Q: What is the target, and where does the binder sit on it?

A: It is a colicin D immunity protein domain-containing protein from Gammaproteobacteria, possibly just one domain of it. The site is a helical surface that mixes aromatic and aliphatic side chains with polar and charged ones.

Q: Here is the target sequence: MSMVIIDLAKQLTDSSISGKDFTARFFKLWRSERDSGILGRDDKSLGRCLSLMFGLVDSFTDGPKDHPAELTENELKQEISKLLSSYGYI

And here is the starting design, a 93-residue minibinder: SPAEAIRATAKQRASDTIDQLEIMLPALKKQLAESPASGKLKREVRSLISESERVIKAGRKADTVPSFREFHALSRGLLKRVIVYFDKLDAAN

The two are predicted to dock like this:
């Protein structure tokens, strides 16, 4: 269920889980929803939020940056918080 | 080996990103076809769709960590722009 990913993202923003743990669980949930056909059936706003979140999580690195577009854990938390706030989830 | 694990992870992420774009692009094409938006906006969306299709094709050919990372940099920008144009097409209704 797509709100499961939103709930997971809230745990990152309140530091209940690490960036590394969030990222691993995010992609597992994303693949599960893709494989079950759920991803294309989200409400329009939720679908847009999750698509933008995908791009942020895909940019995360838990080591030194190899590319300027990569995000550290703190940067990922900041970007996810802004995203959730802009869509009204926090 | 650590190197093999790094490459396998990068390959999986590229595959996931391609799948995400391939879910979004048909939806964008459908919304474009149904939208009352201006000719200028519609041309911009068609151009984005074409660019996205080229980037996906390049991503499917990627096979090294640097090539996967290059694809990820391009695809992050595309994901954002696709969302911007979804919103612009909605506003034209």

How are its mutants judged?

A: Every structure and effect described here comes from computational prediction, not measurement. Each mutant is compared with the baseline, the best design so far. Initially that is the starting design, which meets the target with helices 1 and 3.

Q: What happens when binder Asp16, in helix 1, changes to Phe?

A: The mutant underperforms in silico. Asp16 forms salt bridges with target Arg31 and Arg34 and lies against Trp30 and Phe54. A bulky, neutral ring cannot pair with those arginines, which may explain the loss, but the mutant's placement is too uncertain to describe its contacts.

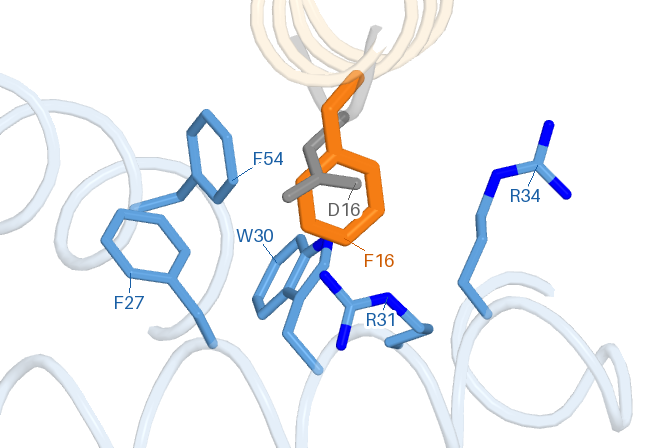
Binder Asp16 to Phe near target Trp30, Arg31, Arg34 and Phe54, with the old side chain gray, the new one orange and target residues blue. Here and below, any dashes link polar atoms that lie close in one sampled model; the text counts only contacts that most of the models share.

Q: What about binder Gln12 to Arg, a turn earlier?

A: It is predicted to be tolerated, without benefit, so the baseline stays. Either side chain rests against target Arg31. Arg12 brings like charges together, while binder Arg13 and Arg76 gain salt bridges to target Asp58 and other contacts disappear. These shifts may offset one another.

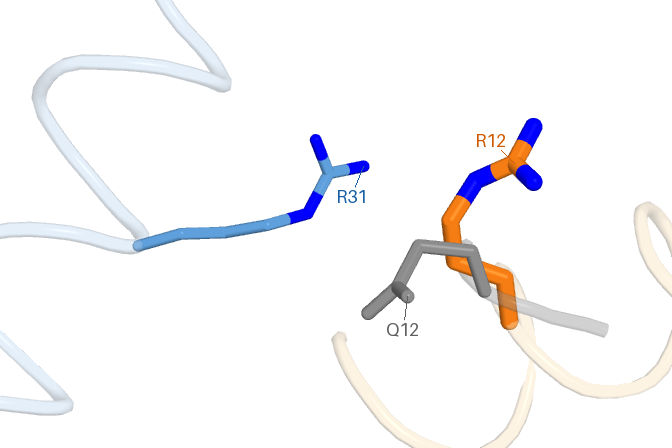
Binder Gln12 to Arg beside target Arg31.

Q: And binder Arg13 to Leu?

A: That gives a predicted loss. Arg13 leans on target Phe27, though close to the like charge of Arg31. Leucine removes that repulsion but only grazes target Asp58, suggesting that this position needs a longer or more polar side chain.

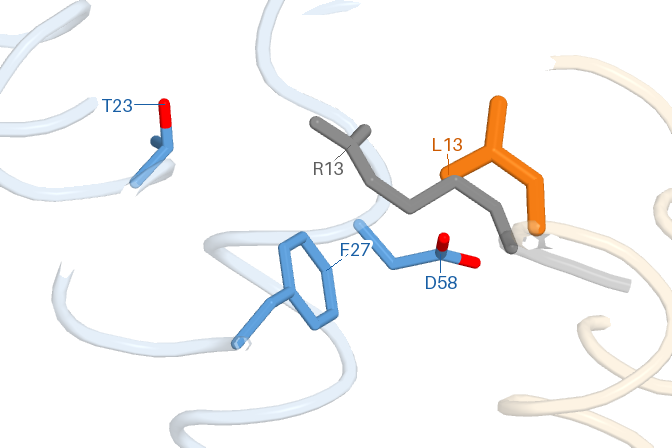
Binder Arg13 to Leu, with target Thr23, Phe27 and Asp58.

Q: How does binder Asp16 to Pro fare?

A: The modelled interface deteriorates sharply, and no reliable arrangement of the complex emerges. Like phenylalanine, proline has no charge to offer target Arg31 and Arg34. It also lacks the backbone hydrogen-bond donor that a helix uses, so it may distort helix 1.

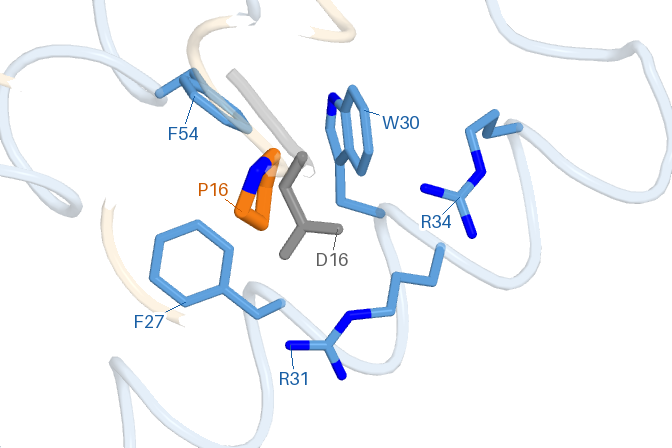
Binder Asp16 to Pro, laid onto the baseline's pose, near target Trp30, Arg31, Arg34 and Phe54.

Q: What does binder Gln20 to Phe do?

A: It is predicted to destabilize the complex. Gln20, in helix 1, hydrogen-bonds to target Trp30 and Ser51 and touches Phe54. Phenylalanine meets the same residues without hydrogen bonds, and binder Asp16 loses contact with target Phe54. The rigid ring may fit this space poorly.

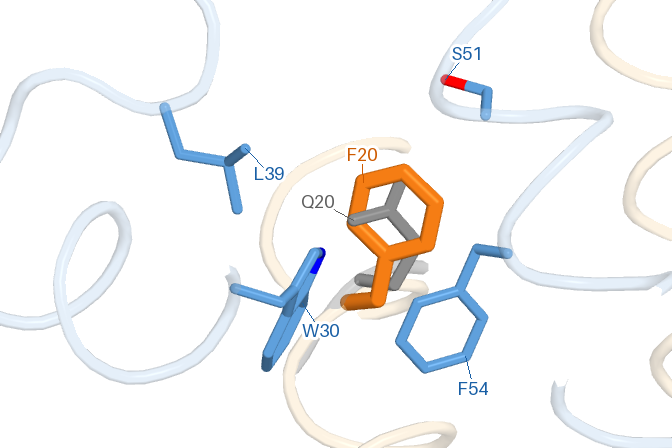
Binder Gln20 to Phe among target Trp30, Leu39, Ser51 and Phe54.

Q: Farther along helix 1, what about binder Gln31 to Asp?

A: This brings a large predicted gain and becomes the baseline. Gln31 only brushes target Arg48, whereas Asp31 forms a salt bridge with target Lys44, placing an acid beside a basic patch. Elsewhere, binder Arg13 leaves target Phe27 to hydrogen-bond with the backbone of Asp58, binder Arg76 pairs with that same aspartate, and binder Gln12 hydrogen-bonds to target Arg31. The gain may therefore reflect more than the new local charge pair.

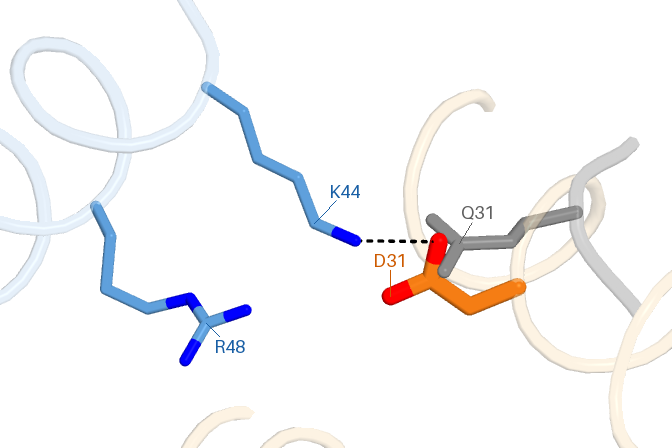
Binder Gln31 to Asp, with target Lys44 and Arg48.

Q: In helix 3, how does binder Arg76 to Lys compare?

A: It outperforms the baseline in silico and is carried forward. Lysine keeps the arginine's salt bridge to target Asp58 and hydrogen bond to Ser59, and adds a hydrogen bond to the backbone of target Gly55. Its smaller charged tip may fit better here. Binder Asp31 also gains a salt bridge to target Arg48.

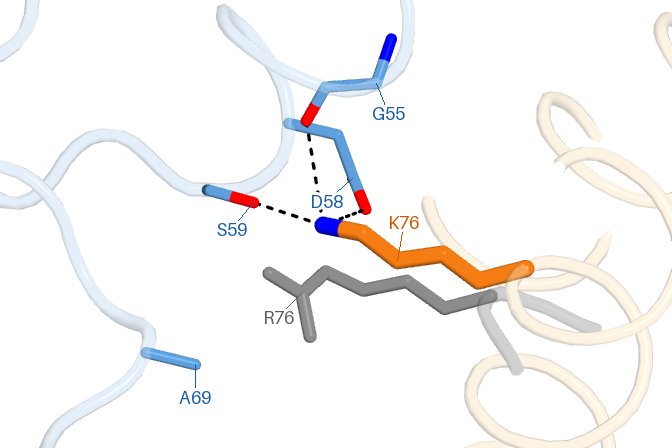
Binder Arg76 to Lys near target Gly55, Asp58, Ser59 and Ala69.

Q: What follows from binder Met24 to Leu?

A: The prediction is essentially unchanged, and Met24 stays. Both hydrophobic side chains reach from helix 1 to target Ser51. The salt bridge between binder Asp31 and target Arg48 disappears at no evident cost.

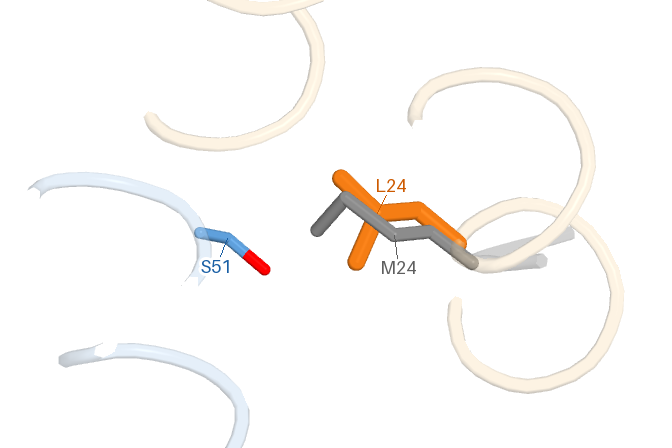
Binder Met24 to Leu beside target Ser51.

Q: And binder Asp87 to Ser, in helix 3?

A: That mutation is predicted to be damaging. Asp87 forms a salt bridge with target Arg48, while the short, neutral serine makes no lasting contact with the target. Losing the charge pair is the likely cause in this baseline.

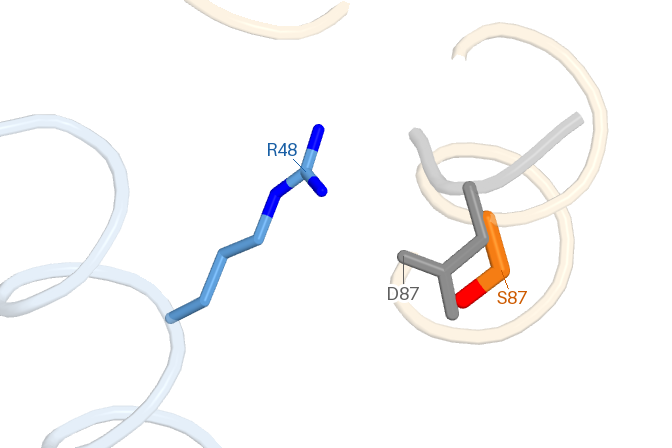
Binder Asp87 to Ser beside target Arg48.

Q: What is the effect of binder Asp16 to Gly?

A: The mutant underperforms by a wide margin in silico. The salt bridges to target Arg31 and Arg34 vanish, and glycine scarcely reaches Phe54 and Asp58. The binder shifts, its Gln12 leaving target Arg31 and its Thr17 leaving target Phe54. With bulky, helix-breaking and tiny replacements all losing ground, the aspartate seems to anchor helix 1.

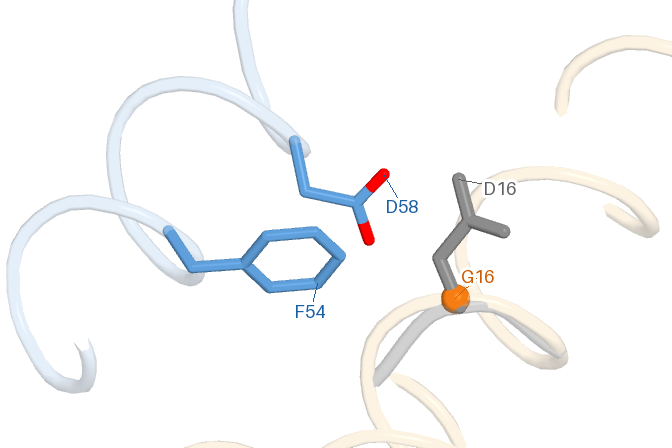
Binder Asp16 to Gly, with the old binder laid onto the new pose, near target Phe54 and Asp58.

Q: What about binder Ile83 to His, in helix 3?

A: The modelled interface improves, making this the baseline. Ile83 sits against target Ser51 and Leu52. Histidine keeps the Leu52 contact, reaches target Arg48 and hydrogen-bonds to Ser51, so a polar ring appears to suit this partly polar spot. Binder Gln20 also settles against target Ser51, and binder Met24 against target Arg48. The gain comes even though binder Asp87 loses its salt bridge to that arginine.

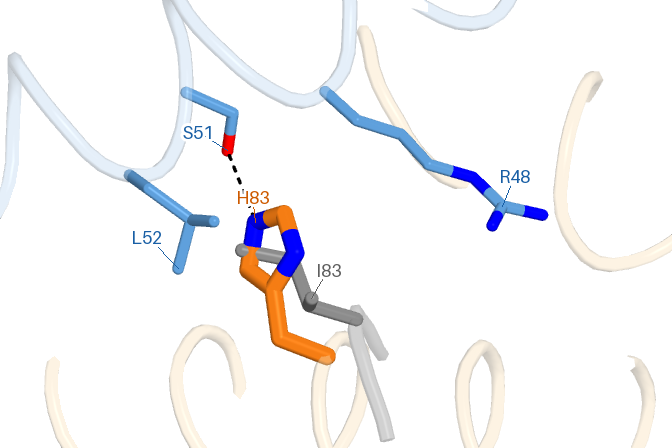
Binder Ile83 to His among target Arg48, Ser51 and Leu52.

Q: How does binder Asp31 to Glu turn out?

A: It is neutral in silico, so Asp31 remains. Either acid forms salt bridges with target Lys44 and Arg48, whose long, flexible side chains can presumably accommodate the extra methylene.

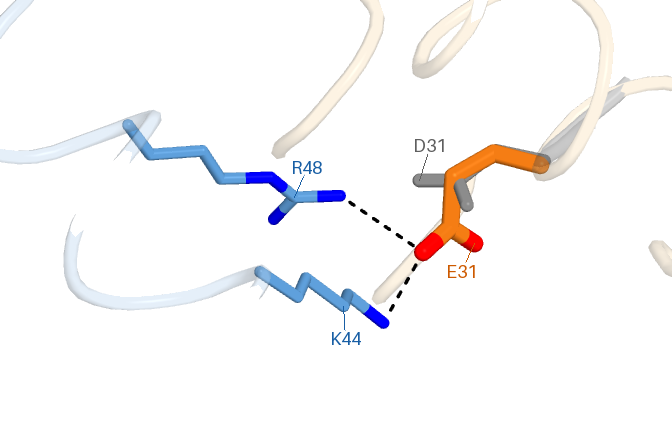
Binder Asp31 to Glu, with target Lys44 and Arg48.

Q: And binder Gln20 to Met?

A: The change is predicted to be tolerated, and the baseline keeps Gln20. Methionine gives up the hydrogen bonds to target Trp30 and Ser51 but still nestles against them and Phe54. Those bonds thus look dispensable, and phenylalanine's earlier loss more likely reflects its shape.

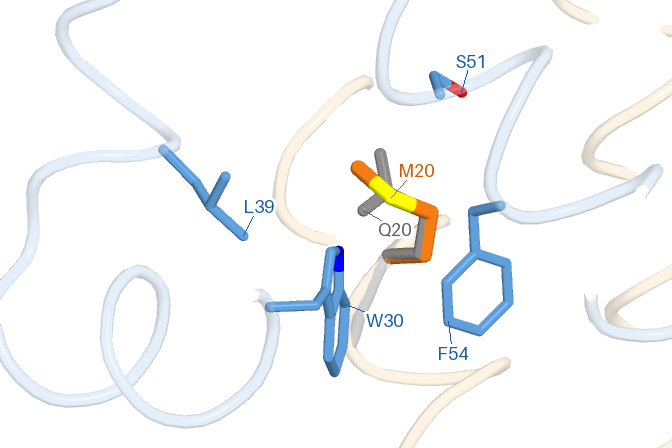
Binder Gln20 to Met among target Trp30, Leu39, Ser51 and Phe54.

Q: What happens with binder His72 to Asn, in helix 3?

A: There is a predicted loss. His72 lies against target Asp58 and hydrogen-bonds to it, whereas asparagine hardly makes contact, probably because it is shorter. The hydrogen bonds from binder Gln20 to target Ser51 and from binder Lys76 to target Gly55 also go.

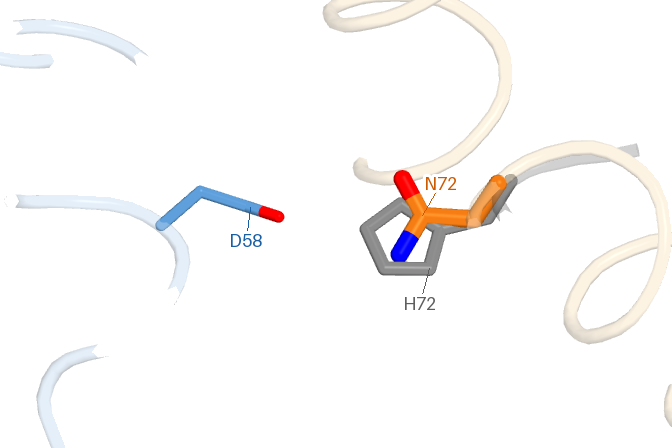
Binder His72 to Asn beside target Asp58.

Q: How does binder His83 to Leu compare?

A: The modelled interface deteriorates. Leucine still touches target Arg48, Ser51 and Leu52 but cannot hydrogen-bond to the serine. Nearby salt bridges rearrange, with target Arg48 regaining binder Asp87 and losing binder Asp31. Since histidine outperforms both isoleucine and leucine in silico, hydrophobic contact alone seems less suitable here.

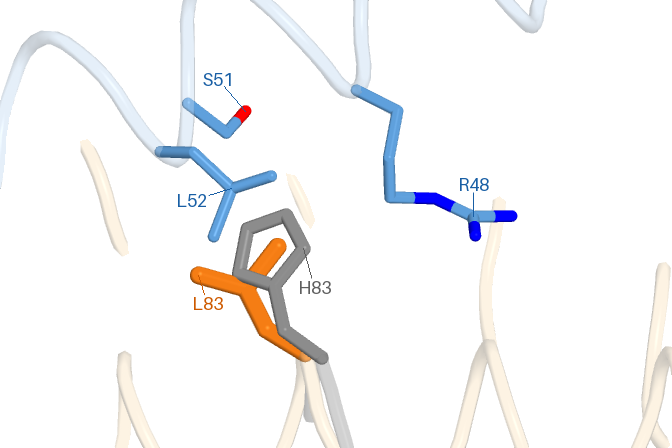
Binder His83 to Leu among target Arg48, Ser51 and Leu52.

Q: Near the end of helix 3, what does binder Asp90 to Gln do?

A: It yields neither a predicted gain nor a loss, and Asp90 stays. Its salt bridge to target Arg48 is gone, and glutamine finds no stable partner. Binder Asp31 still pairs with that arginine, perhaps making Asp90 redundant.

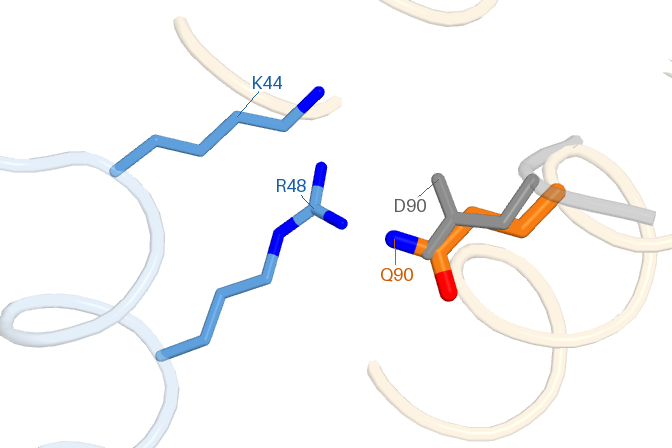
Binder Asp90 to Gln, with target Lys44 and Arg48.

Q: What about binder Ile23 to Met, in helix 1?

A: The mutant matches the baseline in silico and is not adopted. Ile23 makes a hydrophobic contact with target Leu39. The longer methionine keeps it and also reaches target Trp30, with no apparent benefit.

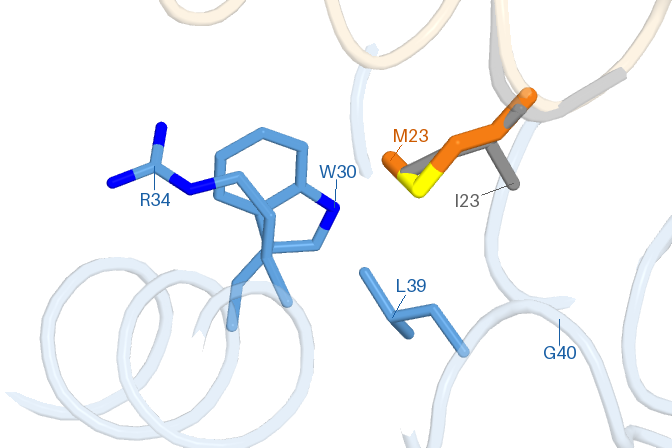
Binder Ile23 to Met near target Trp30, Arg34, Leu39 and Gly40.

Q: And binder Asp31 back to Gln?

A: The reversal is predicted to be tolerated, leaving the baseline as it is. Salt bridges to target Lys44 and Arg48 give way to a hydrogen bond with Arg48, while binder Asp90 picks up Lys44. That may compensate, but the contacts do not fully explain why a mutation with so large an earlier gain can now be undone with little effect.

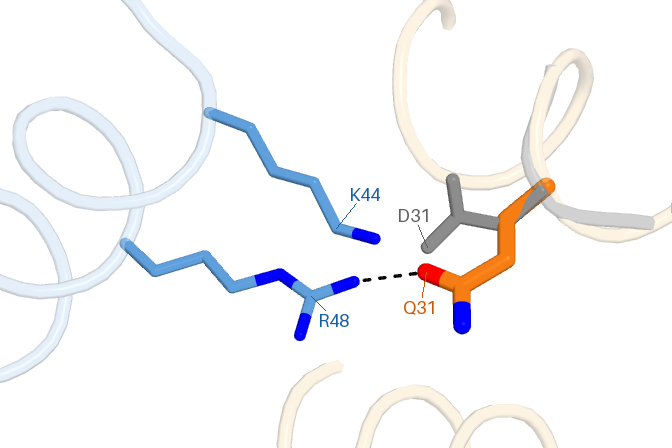
Binder Asp31 to Gln, with target Lys44 and Arg48.

Q: Which design is best overall?

A: The one carrying Gln31 to Asp, Arg76 to Lys and Ile83 to His. It far outperforms the start in silico, and its interface is predicted with confidence. Its sequence is: SPAEAIRATAKQRASDTIDQLEIMLPALKKDLAESPASGKLKREVRSLISESERVIKAGRKADTVPSFREFHALSKGLLKRVHVYFDKLDAAN

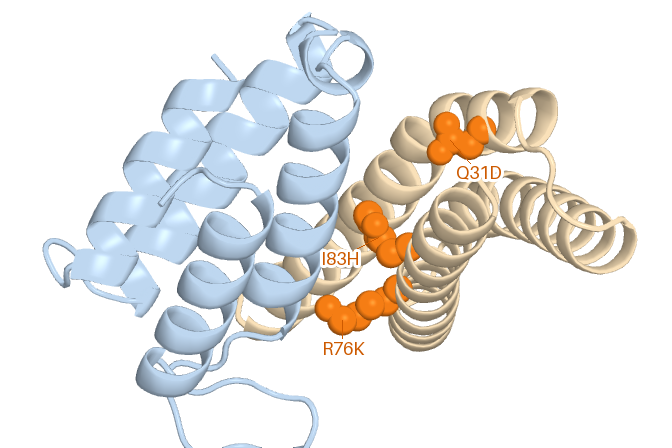
The whole final complex, with the target pale blue, the binder pale orange and the side chains that differ from the start as orange spheres.

Q: What does this target want from a binder?

A: On binder helix 1, the predictions favor Asp16 facing target Arg31 and Arg34, and a flexible glutamine or methionine at position 20 against target Trp30, Ser51 and Phe54. Around target Asp58 they favor basic or hydrogen-bonding side chains with enough reach: binder Arg13, His72 and Lys76. At binder position 83 they prefer histidine, which both touches target Leu52 and hydrogen-bonds to Ser51.

They also favor acids near target Lys44 and Arg48, although binder positions 31, 87 and 90 appear to share that job, each one's value depending on the rest of the design. Binder positions 12, 23 and 24 accept the replacements tried. The predictions argue against Phe, Pro or Gly at 16, Phe at 20, Leu at 13 or 83, Asn at 72, and Ser at 87 while that position pairs with target Arg48.